# Designing a nanobody against ribosomal protein L7Ae/L30e/S12e/Gadd45

The target is ribosomal protein L7Ae/L30e/S12e/Gadd45 from Bacillota: MSEKALSLLGMARRAGKLSMQEEANLSAIRSGRAKLLILAEDAGAATAKKYIDKCTYYRVPYVRVEDKTELGMALGTSPRSAVAVLDDGFANRLKELFLS

The starting nanobody, numbered sequentially along its chain: QVQLVESGGGLVQPGGSLRLSCAASGFTFHRYVVQNMGWFRQAPGQGLEAVAAITSGDGRTYYADSVKGRFTISRDNSKNTLYLQMNSLRAEDTAVYYCAASDFAPTFRPDDMDYWGQGTLVTVSS

A model of the two together, with the target as the first chain:
């Protein structure tokens, strides 16, 4: 994950625009509050399937990033399997960075 | 800019086979992005129907129930080309076939596609 994407995630967290807990993430996906889901490639198989199935059903875009540890480090937390971005502005900027 | 160019359409007898190709340029897979490529078709007077799709990364596939067991989607990464092998063709398979692709779309629906080809006609007739 690029340094720019890591920095932007940190800013989104400080702005209160991320969800980092599984129950809250799934709720945000179902309600349309999740604008982008970030899912680690080394998330457990059952966890990954649950997120992918929900994102597919509720039409929430998602990306796969290398590992939980890198995602946790970007947020200043323990390893994270998934993070939901709750703001269109941050989501659109992250999408641009992932396509660059 | 992204361009998708279909080829391989034509006239074929019922029970016959055709292989469609979709050559992509300007559309590449990015490390973290989940992208879809696939085929839609439109029969005369009908709306678009999703036929088959493949997802970047693990190569997951989707097939419409009407084509399962007869059609096979595949991708040649080195040639940046998508294929649709159509076997046991029937009259109801007659349609214009469109290659389409998306960035970030979790579903393979027309409204979610970012890029479209011009289409190639497949006619299945005696």
């Amino acid at each position: 994950m690029s340094e720019k994407a890591l920095s932007l995630l940190g800013m989104a967290r400080r702005a209160g625009k991320l969800s980092m807990q599984e129950e809250a993430n799934l709720s945000a996906i179902r309600s349309g509050r999740a604008k982008l889901l970030i899912l680690a490639e080394d998330a457990g198989a059952a966890t990954a399937k649950k997120y992918i199935d929900k994102c597919t059903y509720y039409r929430v875009p998602y990306v796969r990033v290398e590992d939980k540890t890198e995602l946790g480090m970007a947020l200043g937390t323990s390893p994270r399997s998934a993070v939901a971005v709750l703001d269109d502005g941050f989501a659109n900027r992250l999408k641009e960075l992932f396509l660059s | 800019q992204v361009q998708l160019v279909e080829s391989g359409g034509g006239l074929v007898q019922p029970g016959g086979s055709l292989r469609l190709s979709c050559a992509a340029s300007g559309f590449t897979f990015h490390r973290y992005v989940v992208q879809n490529m696939g085929w839609f078709r439109q029969a005369p007077g009908q709306g678009l129907e999703a036929v088959a799709a493949i997802t970047s990364g693990d190569g997951r596939t989707y097939y419409a129930d009407s084509v399962k067991g007869r059609f096979t989607i595949s991708r040649d990464n080195s040639k940046n080309t998508l294929y649709l092998q159509m076997n046991s063709l029937r009259a109801e398979d007659t349609a214009v076939y469109y290659c389409a692709a998306s960035d970030f779309a979790p579903t393979f629906r027309p409204d979610d596609m970012d890029y479209w080809g011009q289409g190639t006609l497949v006619t299945v007739s005696s």

All structures and effects on binding are computed, not measured, and reflect how a structure prediction model judges the interface.

## F104G

Replacing F104 in CDR3 with glycine is predicted to diminish binding sharply. The phenylalanine rests against target V63, K95 and L99, and without it the nanobody has no reliable modelled pose. Glycine has no side chain to cover this largely nonpolar patch, which suggests that the ring is an anchor. The starting design remains the incumbent.

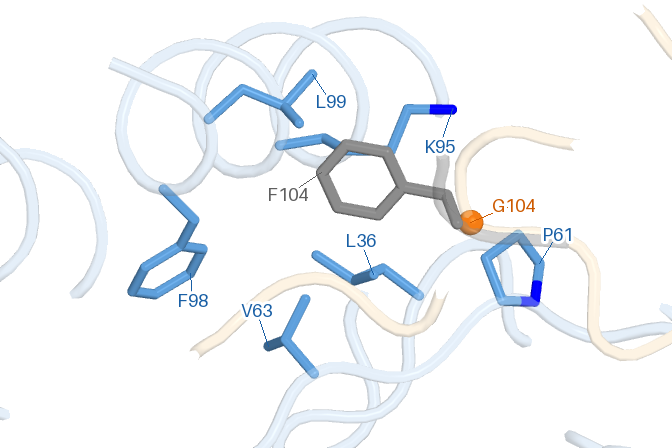
F104G, with the old side chain in gray, the new residue in orange and target residues, including V63, K95 and L99, in blue. Here and below, any dashes link polar atoms that lie close in one sampled model; the discussion ignores those that don't recur across predictions.

## Y32F, V33A and D112S

Together, Y32F, V33A and D112S are predicted to be deleterious. In the incumbent, Y32 hydrogen-bonds to the backbone of target M1, V33 touches target F98 and L99, and D112 forms a salt bridge with target R59. The replacements remove a hydroxyl, some nonpolar bulk and a charge. Any could matter, but the new pose is too uncertain to interpret.

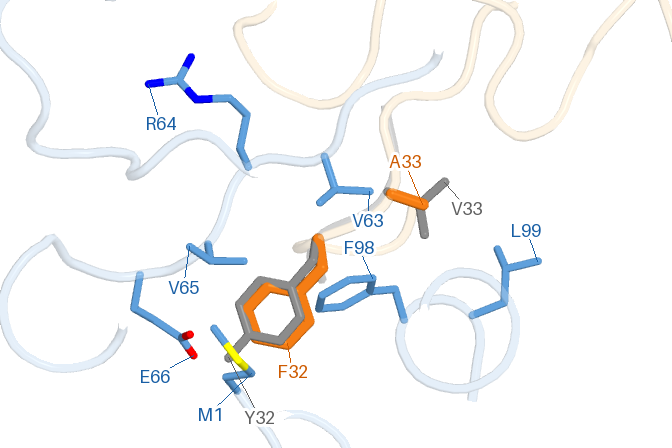
Y32F and V33A beside target M1, R64, F98 and L99.

## D103Y and A105I

The pair D103Y and A105I is predicted to boost binding. Y103 lies against target L99, as the aspartate does, while I105 reaches target R59 from a position where alanine has no steady contact. Nearby, the binder's F104 gains a backbone hydrogen bond with target Y62, and its P106 loses touch with target R59 and V60.

An aromatic ring plausibly suits leucine better than a carboxylate does, and isoleucine can lie along arginine's hydrocarbon stem, though neither replacement is tested alone. This design becomes the incumbent.

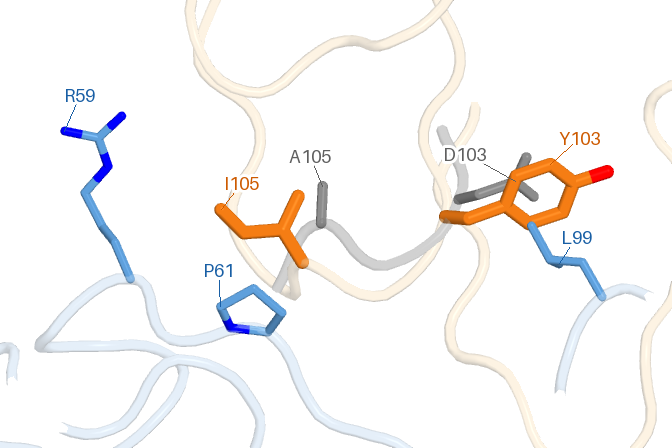
D103Y and A105I with target R59, P61 and L99.

## H30L, R31H and V34Y

Combining H30L, R31H and V34Y in CDR1 is predicted to be strongly deleterious. Beforehand, H30 contacts target L99, R31 grazes target E41 and E66, and V34 sits against target Y62. The new design cannot be placed with confidence, so the contacts do not reveal which replacement is responsible.

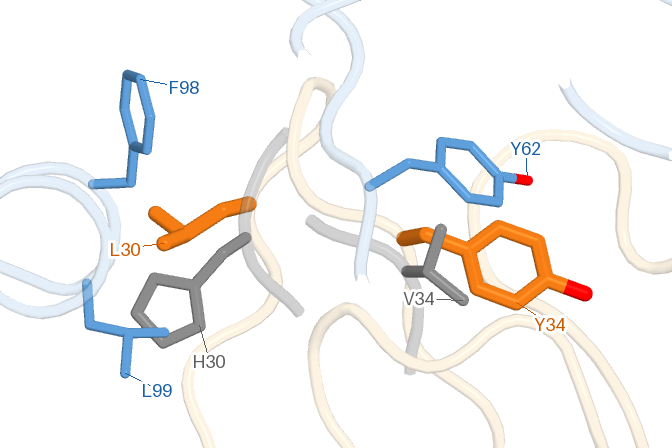
H30L and V34Y near target Y62, F98 and L99.

## Y32N, R60M and R109E

The design carrying Y32N, R60M and R109E is predicted to be beneficial. N32 gives up tyrosine's contacts with target M1, V65 and E66, but keeps the backbone pairing with target R64 and adds a hydrogen bond to that residue's backbone. In CDR2, R60 only brushes target I52, whereas M60 settles against target T56. E109 keeps contact with target R59 while removing a clash of positive charges.

Elsewhere, the binder's R31 gains a salt bridge with target E41, and its I105 slips off target R59. Relief of repulsion and the added hydrogen bond are both plausible contributors. All three replacements pass into the new incumbent.

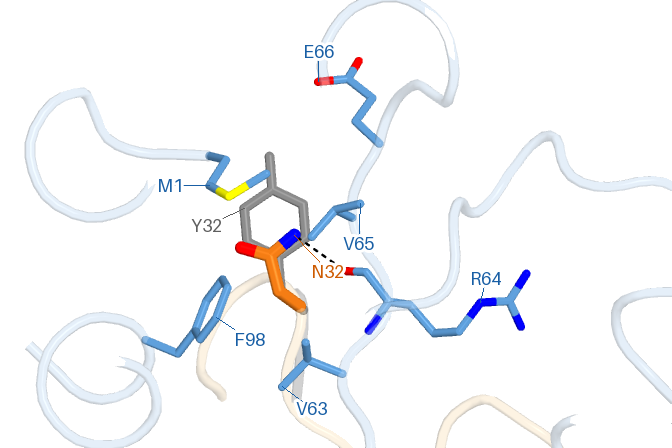
Y32N among target M1, R64, V65, E66 and F98.

## F104I, P106V and D112K

With F104I, P106V and D112K, predicted binding falls steeply. The incumbent's F104 nestles among target P61, V63, K95 and L99, its P106 touches target T56 and Y62, and its D112 pairs with target R59. No dependable pose emerges afterward. Isoleucine may fill the ring's space poorly, valine lacks proline's backbone constraint, and lysine would bring a positive charge toward the arginine.

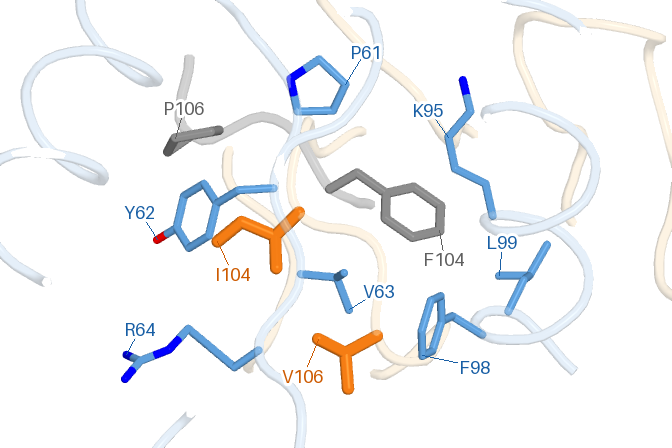
F104I and P106V with target P61, Y62, V63, K95 and L99.

## R31W and D58G

Making R31W and D58G together is predicted to diminish binding greatly. Each removes a salt-bridging side chain: R31 pairs with target E41, and D58 pairs with target R64 while also hydrogen-bonding to target Y62. Lost charge complementarity is a reasonable explanation, although there is no trustworthy new pose to check it against.

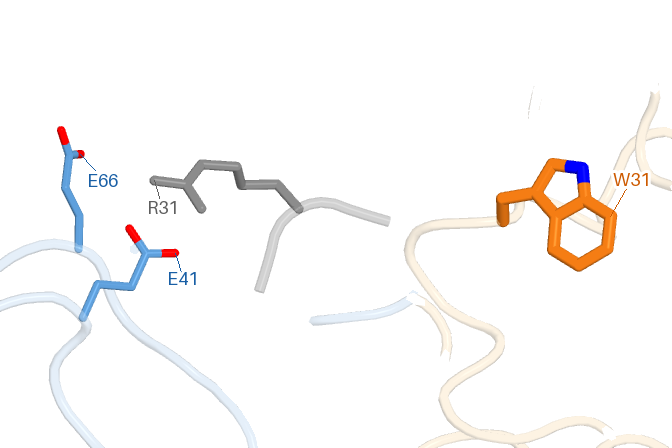
R31W laid onto the incumbent's pose, beside target E41 and E66.

## E109Y

On its own, E109Y is predicted to boost binding. Both side chains contact target R59, and with tyrosine present the binder's I105 returns to that arginine too. An aromatic ring can stack against arginine's flat, positive guanidinium group, which may explain why it does better than even an oppositely charged residue. The incumbent now carries Y109.

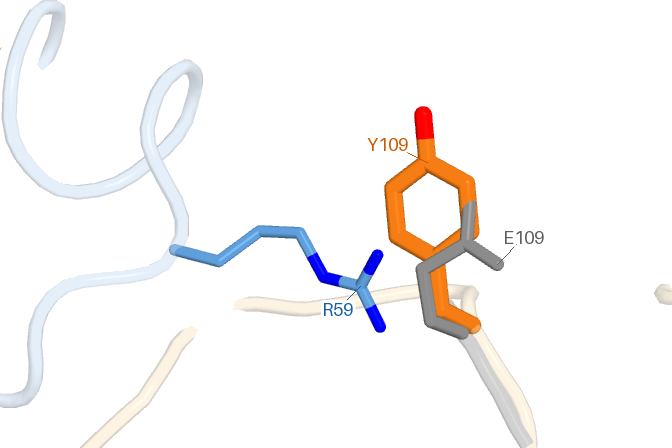
E109Y next to target R59.

## Y109R

Restoring the original arginine through Y109R is predicted to be deleterious. R109 still touches target R59, but it puts two positive charges close together again. Because nothing else is replaced, this supports the inference that the chemistry of the contact matters as well as its presence. Tyrosine stays.

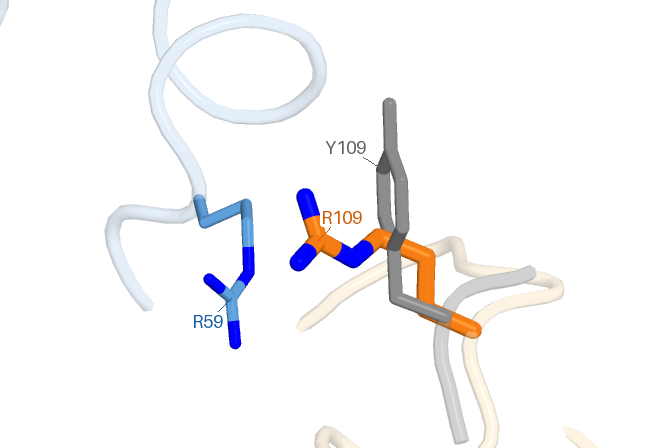
Y109R next to target R59.

## V33T

The single replacement V33T is predicted to diminish binding severely. Valine fits against target F98 and L99, whereas threonine only skims L99. A new contact between the binder's P106 and target T56 does not compensate. Threonine has nearly valine's shape, with a hydroxyl in place of a methyl, so the likely problem is polarity against a hydrophobic helix surface.

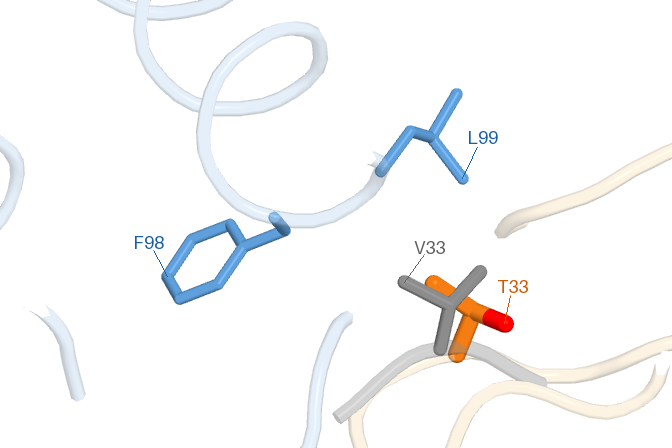
V33T beside target F98 and L99.

## N32Y, F108T and Y109R

As a set, N32Y, F108T and Y109R are predicted to be highly deleterious. Y32 reaches target M1, V65 and E66, hydrogen-bonding to M1 and E66, but lacks asparagine's extra bond to the target R64 backbone. The binder's R31 stops resting on target E66, and R109 again brings like charge to target R59. Binder position 108 has no steady contact before or after.

Y109R alone costs less, so the other replacements probably add to the loss. A side chain that touches more of the target need not make a better design.

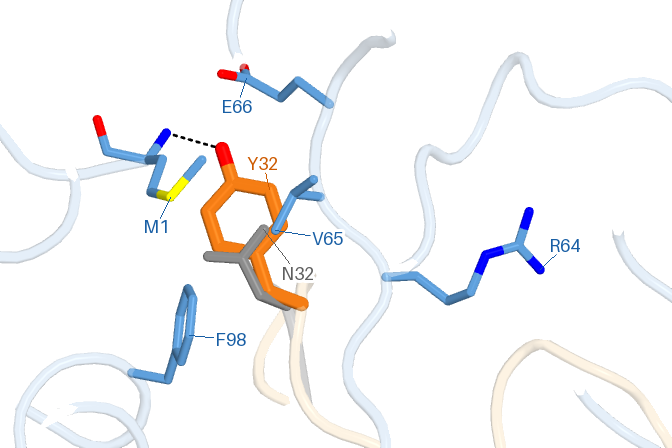
N32Y among target M1, R64, V65, E66 and F98.

## R31W, I105T and Y109I

Introducing R31W, I105T and Y109I brings a large drop in predicted binding. W31 touches target E66 but cannot make arginine's salt bridges with target E41 and E66. T105 leaves target R59 and just grazes target P61, while I109 stays on R59.

The binder's P106 and T107 gain contact with target T56, but CDR1 loosens: H30 loses its hydrogen bond to target L99, and N32 and V33 part from target F98. Both designs containing R31W fare badly, which implicates the salt bridges without isolating them.

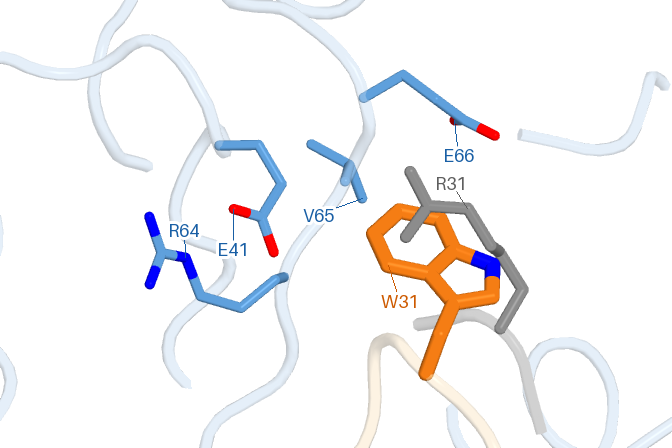
R31W with target E41, R64, V65 and E66.

## N32Y and N36I

Pairing N32Y with N36I is predicted to diminish binding markedly. In the incumbent, N32 hydrogen-bonds to the target R64 backbone and touches target F98, while the binder's N36 has no steady partner on the target. The new design has no convincing pose. Tyrosine may fit less well, or isoleucine may disturb the nanobody's own structure, and the contacts cannot distinguish these possibilities.

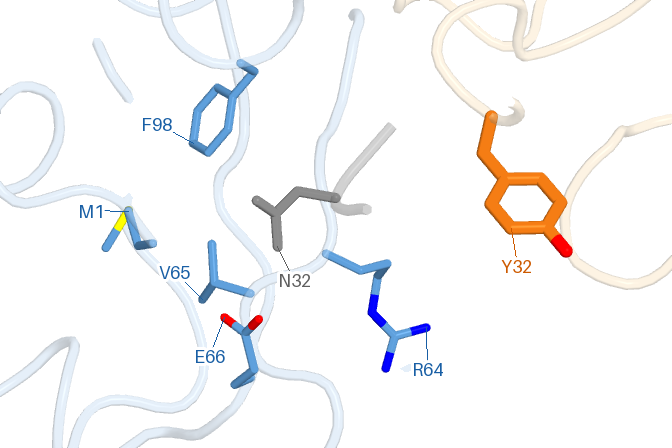
N32Y laid onto the incumbent's pose, near target M1, R64, E66 and F98.

## G59L, Y103I and F104V

The combination of G59L, Y103I and F104V is predicted to be very deleterious. The binder's G59 lies just within reach of target Y62, its Y103 covers target L99, and its F104 occupies the patch around target V63. With the new pose unresolved, one can only infer that leucine crowds CDR2 or that the smaller, branched residues cover less than the rings do.

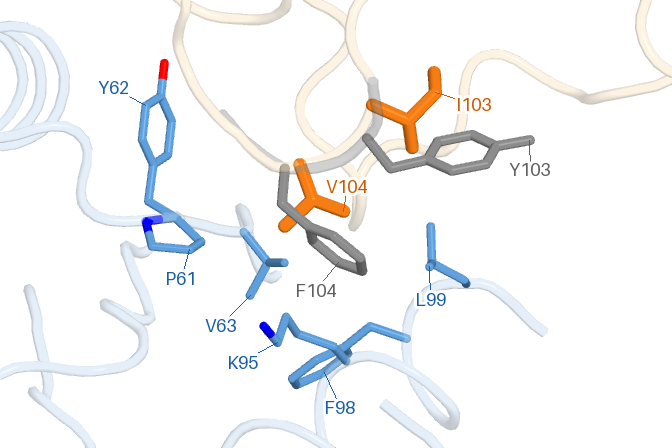
F104V and Y103I with target P61, V63, K95 and L99.

## R31Q, Y103D and F104M

R31Q, Y103D and F104M are jointly predicted to diminish binding drastically. Glutamine lacks the charge that pairs with target E41 and E66, aspartate returns a charge to the position beside target L99, and methionine substitutes a flexible chain for the ring on target V63. The design finds no reliable placement, and these costs cannot be separated.

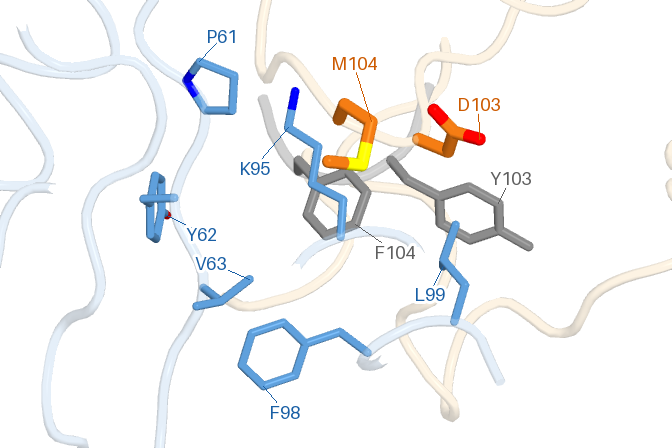
F104M and Y103D laid onto the incumbent's pose, near target P61, V63, K95 and L99.

## H30V

H30V alone is predicted to be deleterious. Valine still touches target L99 but loses histidine's hydrogen bond to its backbone. The effect spreads along CDR1, where N32 loses its extra bond to target R64 and both N32 and V33 leave target F98. Histidine's hydrogen bond may therefore help seat the whole loop.

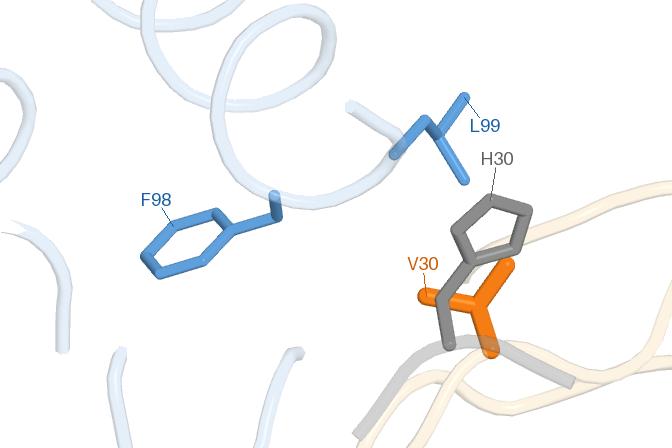
H30V beside target F98 and L99.

## Y32N, R60M, D103Y, A105I and R109Y together

The best design overall is the incumbent established by E109Y. It carries these five replacements and is predicted to bind far better than the starting nanobody, with a confidently modelled interface.

Its sequence is: QVQLVESGGGLVQPGGSLRLSCAASGFTFHRNVVQNMGWFRQAPGQGLEAVAAITSGDGMTYYADSVKGRFTISRDNSKNTLYLQMNSLRAEDTAVYYCAASYFIPTFYPDDMDYWGQGTLVTVSS

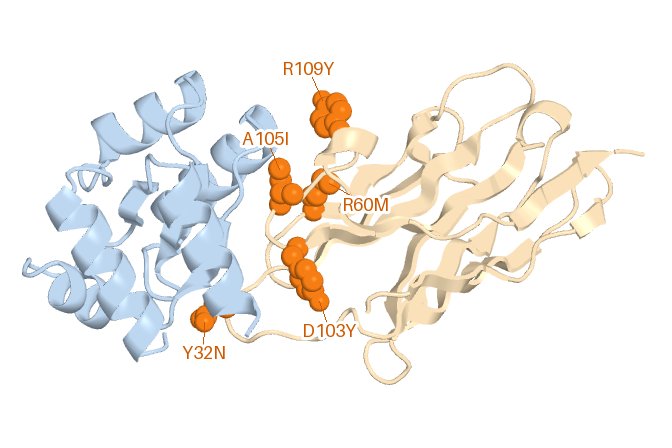
The whole final complex, with the target in pale blue, the binder in pale orange and the side chains that differ from the start as orange spheres.

## What this target wants from a binder

The predictions favor nonpolar cover for the target's V63 strand and the helix bearing K95, F98 and L99. The clearest evidence is for the binder's F104 and V33, with Y103 alongside. They also favor hydrogen bonds to the target's backbone, from H30 to target L99, N32 to target R64 and the F104 backbone to target Y62.

Around this core, the favored design matches charges: R31 faces target E41 and E66, D58 faces target R64, and D112 faces target R59, which the binder's I105 and aromatic Y109 also contact. Support for the salt bridges comes only from combined replacements, and the contribution of the binder's M60 is unresolved.

On the binder, the predictions argue against losing the ring at 104, adding polarity at 33, removing the hydrogen-bonding side chain at 30 and placing a positive charge at 109.